# Antibody Fv variants against a bacterial cupin

Target, a bacterial cupin (possibly one domain of the protein): MSTYEQVIEHKSFSEPDETREFSHGKAEILRIGHSEVGRFTFRPGWRWTNDIQPLAQTPTCQAPHFQYHVAGKLAILMDDGTEIIAGPGDITSLPAGHDAWVVGDEAVVVVDWFGASNYARKA

Starting Fv, heavy and light variable domains: VH: QVQLVQSGAEVKKPGASVKVSCKASGYTFTPSFIHWVRQAPGQGLEWMGRIAIVLGITKYAPRLQDRVTMTRDTSTSTVYMELSSLRSEDTAVYYCARQPLRDWTIDYWGQGTTVTVSS VL: DVVMTQSPLSLPVTLGQPASISCKSSQSVVQLSGFTLLNWFQQRPGQSPRRLIYEVSKRSSGVPDRFSGSGSGTDFTLKISRVEAEDVGVYYCMQQRQGLSTFGQGTRLEIK

The site spans several target strands and their neighboring loops. Its hydrophobic residues, L77, I85, W101 and V103, meet heavy F33, I57, L101 and W104 and light F35 and L37. Salt bridges join heavy R50 to target E83, heavy R102 to target D105, and light E55 to target K73.

Numbering runs sequentially along each chain. All structures and binding effects here are computed rather than measured, and may be mistaken. Each mutant is built on the baseline, the best design up to that point, and compared with it.

## 1. Heavy R50→N/K59→N

With heavy R50→N/K59→N in CDR-H2, the Fv is predicted to bind worse. In the baseline, R50 pairs with target E83 and hydrogen-bonds to the backbone of target G81, against which heavy K59 rests. The mutant cannot be placed reliably. Short, neutral asparagines probably lack the reach and charge for these contacts.

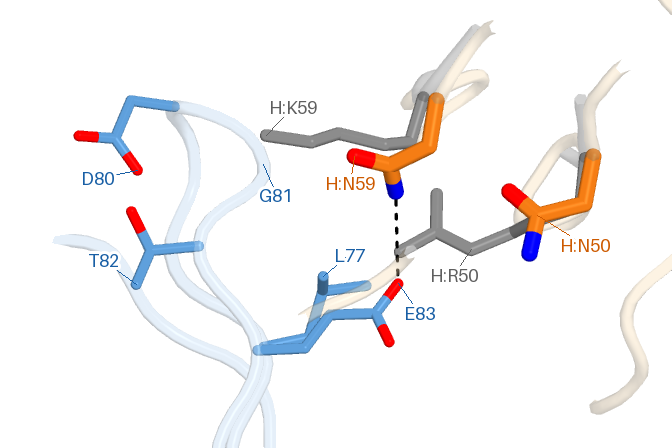
Heavy R50→N/K59→N near target G81 and E83, with old side chains in gray, new ones in orange and target residues in blue. The close-ups each come from a single predicted structure, whose polar contacts are dashed; some don't hold up in repeat predictions, and the text doesn't count them.

## 2. Heavy I57→H/W104→Q

Heavy I57→H/W104→Q ranks lower. I57 in CDR-H2 lies against target L77 and D79, while W104 in CDR-H3 covers target E83, I85, W101 and V103. The new contacts are uncertain, but either polar replacement could be a poor match for this largely hydrophobic surface.

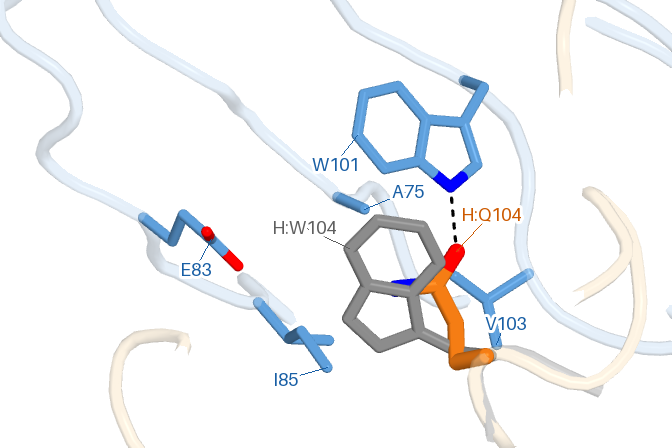
Heavy W104→Q with target E83, I85, W101 and V103.

## 3. Light F35→R/G99→D

Light F35→R/G99→D is a far poorer predicted binder. F35 in CDR-L1 sits against target K73 and I85, and G99 in CDR-L3 grazes target G81 and E83. No dependable structure emerges for the mutant. Repulsion is plausible at both positions, with arginine near target K73 and aspartate near target E83.

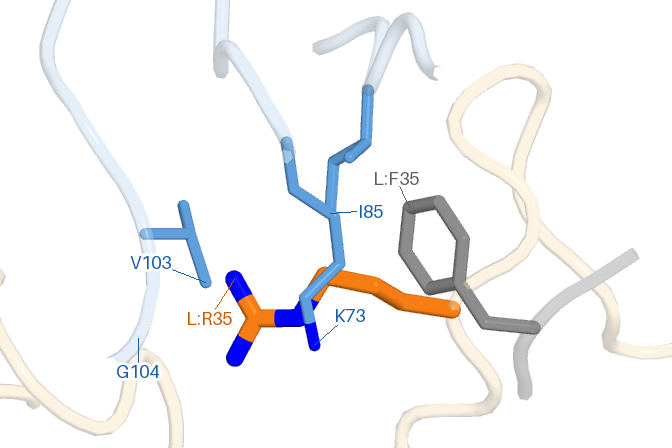
Light F35→R laid onto the baseline's pose, beside target K73 and I85.

## 4. Heavy R102→S/light L32→P

Heavy R102→S/light L32→P ranks about level with the baseline and is not kept. R102 in CDR-H3 forms a salt bridge with target D105 and meets target G104 through packing and a backbone-to-backbone hydrogen bond. Serine only brushes target V103 and G104, and heavy W104 loses its packing against V103. In CDR-L1, proline stays at the fringe of target D90, as leucine does. The contacts do not explain why the losses cost so little.

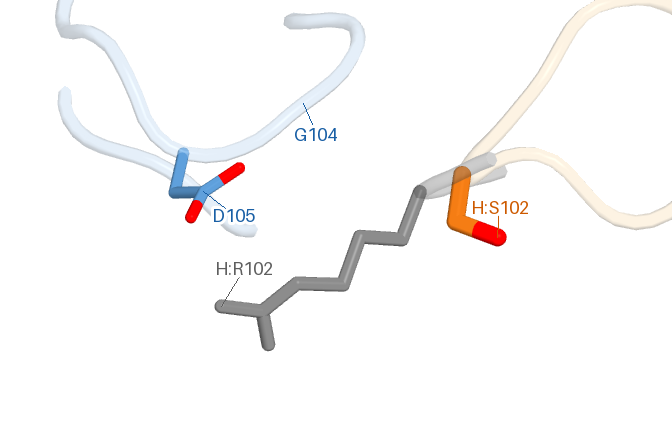
Heavy R102→S beside target G104 and D105.

## 5. Heavy R102→V

On its own, heavy R102→V is predicted to bind worse. Valine cannot pair with target D105, and its placement is unresolved. Since the serine mutant also lacks the charge yet holds its rank, valine's branched, hydrophobic side chain may be what suits this polar loop poorly.

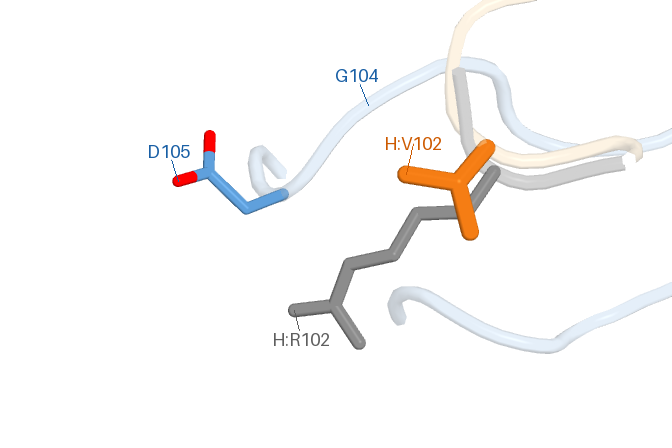
Heavy R102→V beside target G104 and D105.

## 6. Heavy V54→I/R102→Y

Heavy V54→I/R102→Y ranks lower. Isoleucine enlarges a CDR-H2 side chain that rests on target T49, and tyrosine puts a neutral ring in place of the charge facing target D105. Either could fit badly, but the modelled complex is too uncertain to show how.

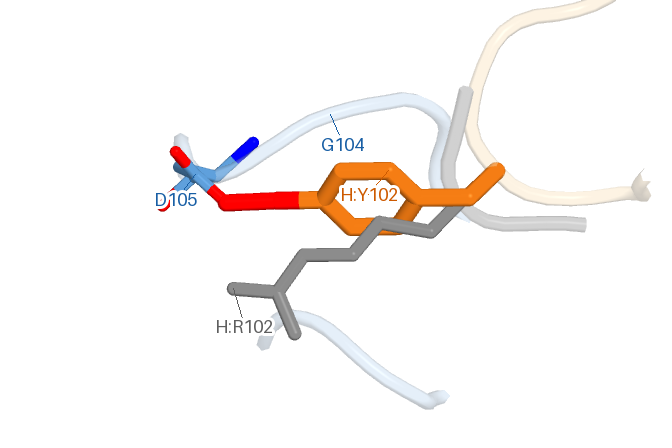
Heavy R102→Y beside target G104 and D105.

## 7. Heavy R50→N/light G99→K

Heavy R50→N/light G99→K makes a poorer predicted binder. It removes the arginine that engages target G81 and E83, and adds a lysine in CDR-L3 near the same residues. The resulting geometry is unclear, but the relocated charge does not appear to substitute for heavy R50, and lysine may also crowd the glycine's space.

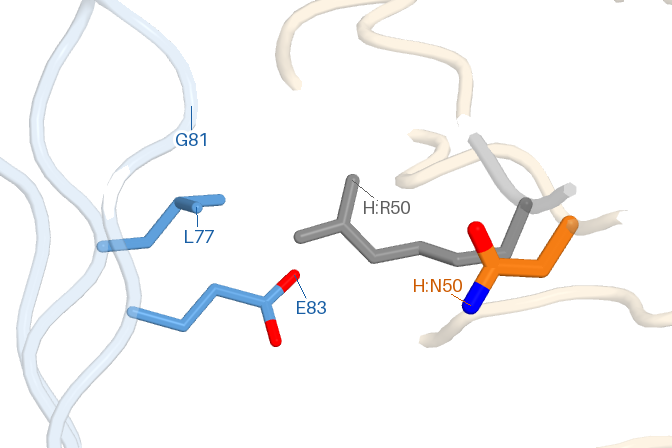
Heavy R50→N with target L77, G81 and E83.

## 8. Heavy A52→Y

Heavy A52→Y is predicted to bind far better and becomes the baseline. Alanine at this CDR-H2 position scarcely reaches target L77. Tyrosine lies against target L77, D99 and W101 and hydrogen-bonds to D99, so it probably fills vacant space with both a ring and a well-placed polar group.

Nearby, heavy L101 gains a backbone hydrogen bond to target W101, and heavy W104 reaches target K73. The gains seem to outweigh the loss of the heavy P31 and L101 contacts with target R47, and of heavy R50's hydrogen bond to target G81.

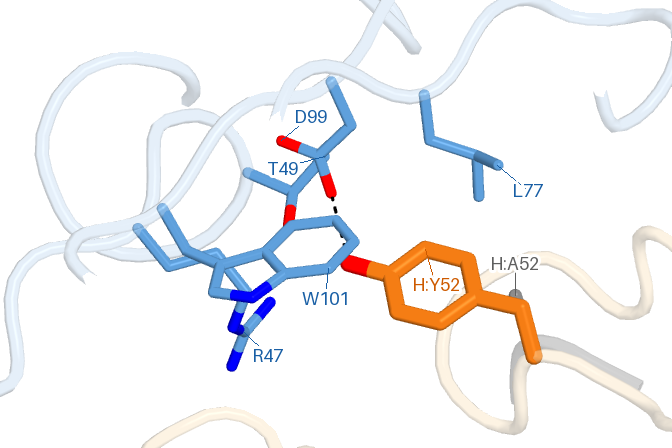
Heavy A52→Y among target L77, D99 and W101.

## 9. Heavy P31→D/light L32→S

Heavy P31→D/light L32→S ranks higher, and both replacements are carried forward. In CDR-H1, aspartate turns a glancing contact with target R47 into a salt bridge. In CDR-L1, serine exchanges leucine's marginal contact with target D90 for a hydrogen bond to the backbone of target I85. Either polar contact could account for the gain.

Heavy T30, F33 and L55 also pick up contacts with target R47, L77 and D99, respectively, while heavy V54 leaves target T49 and heavy W104 leaves target K73.

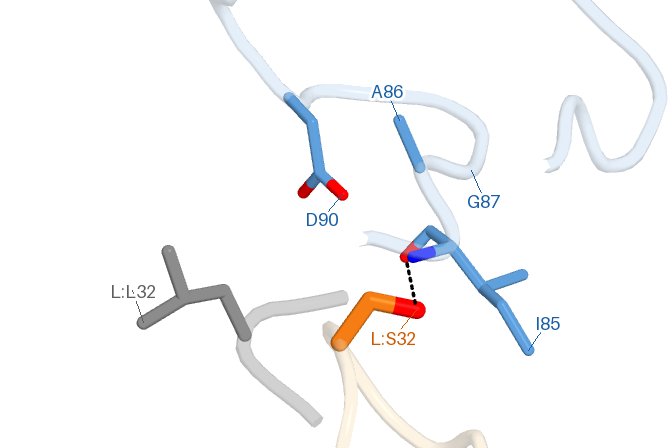
Light L32→S with target I85, A86, G87 and D90.

## 10. Heavy I57→Y/R102→L

Heavy I57→Y/R102→L is predicted to bind worse. Tyrosine adds a hydrogen bond to target D79 but gives up isoleucine's packing against target L77, which heavy F33 also loses. Leucine preserves the contacts with target G104 but not the salt bridge to D105. Poorer cover of L77, or a hydrophobic group beside the acidic loop, may be responsible.

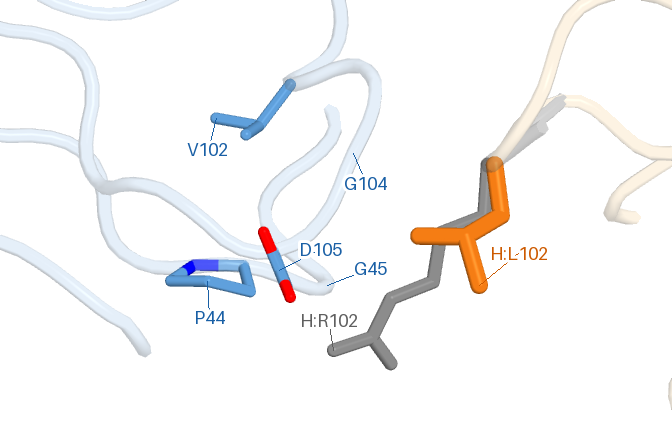
Heavy R102→L with target P44, V102, G104 and D105.

## 11. Heavy Y52→Q/I57→V

Heavy Y52→Q/I57→V is a poorer predicted binder. Glutamine still touches target L77 and hydrogen-bonds to D99, but lacks the ring's packing against D99 and W101. Valine keeps target L77 and falls short of D79. Heavy R102 and W104 also lose some of their packing, although W104 gains target K73. The smaller CDR-H2 side chains seem to fill the site less well.

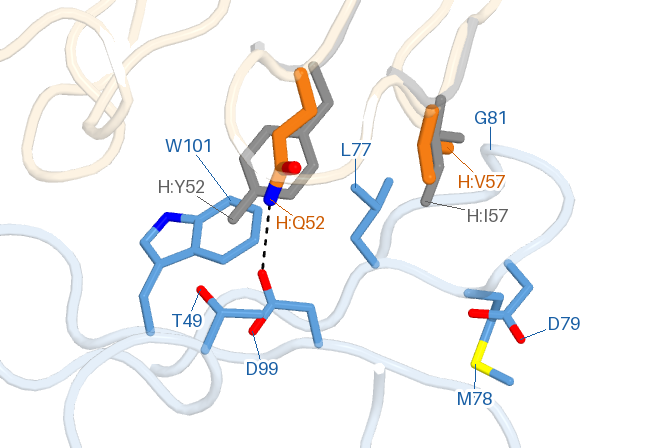
Heavy Y52→Q/I57→V with target L77, D79, D99 and W101.

## 12. Light Q98→N

Light Q98→N leaves predicted binding essentially unchanged, and the baseline stays. Both amides merely skim target E83 from CDR-L3, so shortening the side chain probably disturbs little.

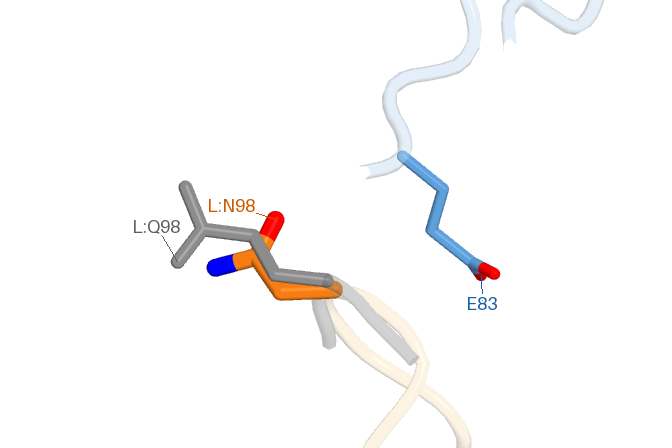
Light Q98→N near target E83.

## 13. Heavy L55→N/light F35→N

Heavy L55→N/light F35→N ranks lower. L55 in CDR-H2 rests on target T49, T60 and D99, whereas asparagine finds no lasting contact. Light N35 stays against target K73 and hydrogen-bonds to it, but loses phenylalanine's contact with target I85. Light S32 also loses its bond to I85. The new hydrogen bond apparently cannot repay these losses.

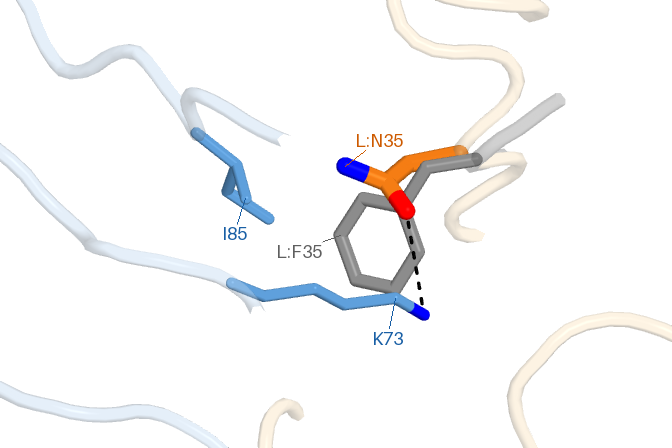
Light F35→N beside target K73 and I85.

## 14. Heavy Y52→K/light Q31→Y

Heavy Y52→K/light Q31→Y is predicted to bind far worse. Lysine retains contact with target L77 and W101 and forms a salt bridge with D99. In CDR-L1, tyrosine settles on target I84 and I85, where glutamine hardly reaches. Heavy T30 loses its bond to target R47, but the contacts do not explain so large a drop. One possibility is the cost of burying lysine's charge where the ring had been.

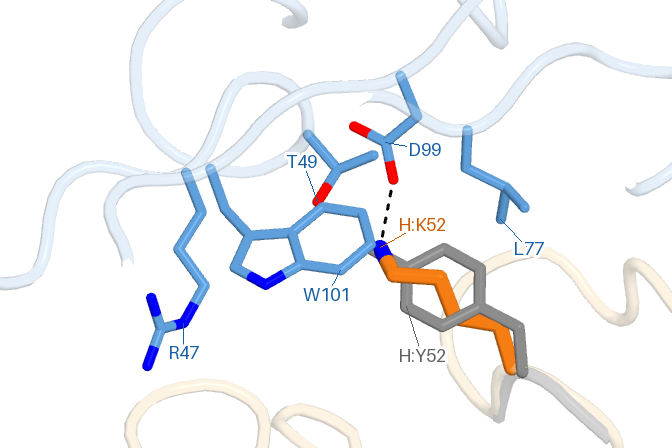
Heavy Y52→K among target L77, D99 and W101.

## 15. Heavy V54→I/R102→Y

On the present baseline, heavy V54→I/R102→Y again ranks lower. V54 now lies against target R47, while isoleucine sits only loosely near target R47, T49 and D99. Heavy Y102 keeps the backbone hydrogen bond to target G104, but loses the packing there and the salt bridge to D105. A looser fit at either position could explain the result.

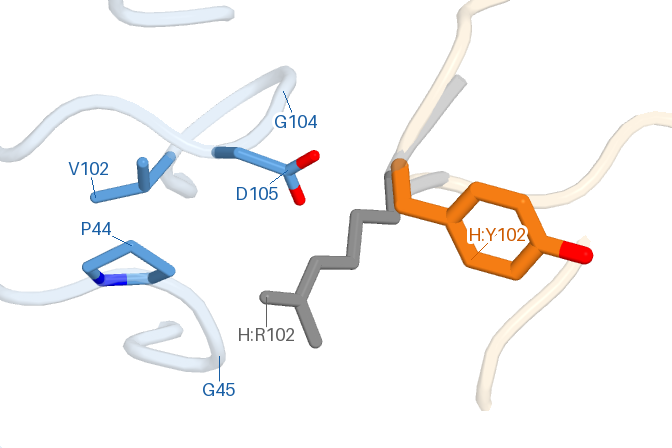
Heavy R102→Y with target P44, V102, G104 and D105.

## 16. Heavy R50→T/light F35→N

Heavy R50→T/light F35→N is a much poorer predicted binder. Threonine makes no stable contact where arginine holds target G81 and E83. Light N35 again trades packing against target I85 for a hydrogen bond to K73, and the salt bridge between light E55 and target K73 disappears. Losing charge pairs on both chains along with the aromatic packing may explain the size of the drop.

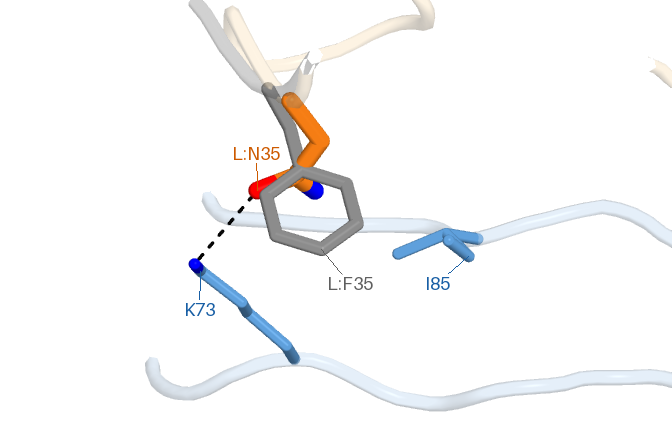
Light F35→N with target K73 and I85.

## 17. Heavy K59→H/W104→L

Heavy K59→H/W104→L is predicted to bind better and becomes the baseline. Histidine hydrogen-bonds to the backbone of target G81, which lysine by now only grazes. Leucine keeps tryptophan's contacts with target I85 and V103 but gives up A75, E83 and W101. Heavy T30 and light S32 lose their hydrogen bonds to the target. The histidine bond may outweigh these losses, or leucine may fit more easily; neither replacement is tested alone.

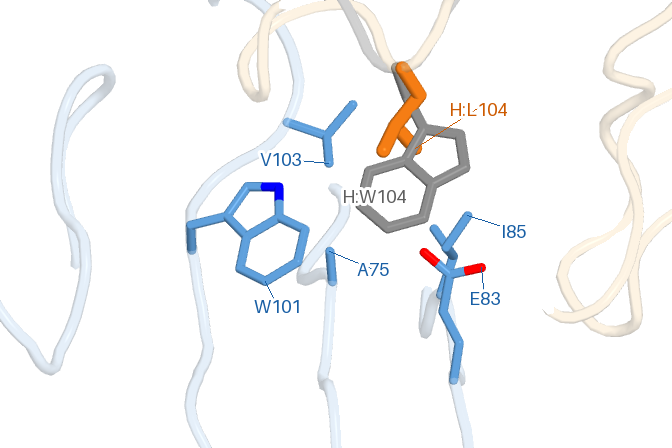
Heavy W104→L with target A75, E83, I85, W101 and V103.

## The best design

Mutant 17 is the best overall and ranks far higher than the start, with a confidently modelled interface. It carries heavy P31→D/A52→Y/K59→H/W104→L and light L32→S.

Its sequence: VH: QVQLVQSGAEVKKPGASVKVSCKASGYTFTDSFIHWVRQAPGQGLEWMGRIYIVLGITHYAPRLQDRVTMTRDTSTSTVYMELSSLRSEDTAVYYCARQPLRDLTIDYWGQGTTVTVSS VL: DVVMTQSPLSLPVTLGQPASISCKSSQSVVQSSGFTLLNWFQQRPGQSPRRLIYEVSKRSSGVPDRFSGSGSGTDFTLKISRVEAEDVGVYYCMQQRQGLSTFGQGTRLEIK

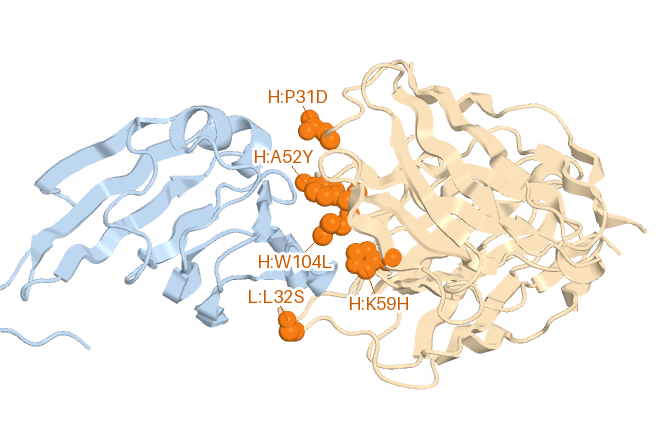
The whole final complex, with the target in pale blue, the binder in pale orange and side chains that differ from the start as orange spheres.

## What this target wants from a binder

The predictions most clearly favor tyrosine at heavy 52, with its ring against target L77 and W101 and a hydrogen bond to D99. They also favor hydrophobic side chains at heavy 55 and 57, phenylalanine at light 35, and leucine or tryptophan at heavy 104 over target I85 and V103, although that evidence comes from paired replacements.

Around this core, the favored design pairs heavy R50 with target E83, heavy D31 with target R47, heavy R102 with target D105, and light E55 with target K73. Heavy H59 adds a hydrogen bond to the target backbone. Serine at heavy 102 and asparagine at light 98 appear tolerated, and light 32 accepts varied side chains.

The predictions argue against hydrophobic or aromatic residues at heavy 102. They also disfavor mutants that shorten heavy R50, replace heavy Y52 with glutamine or lysine, put a charge at light G99, or exchange hydrophobic packing for polar side chains, even where a new hydrogen bond forms.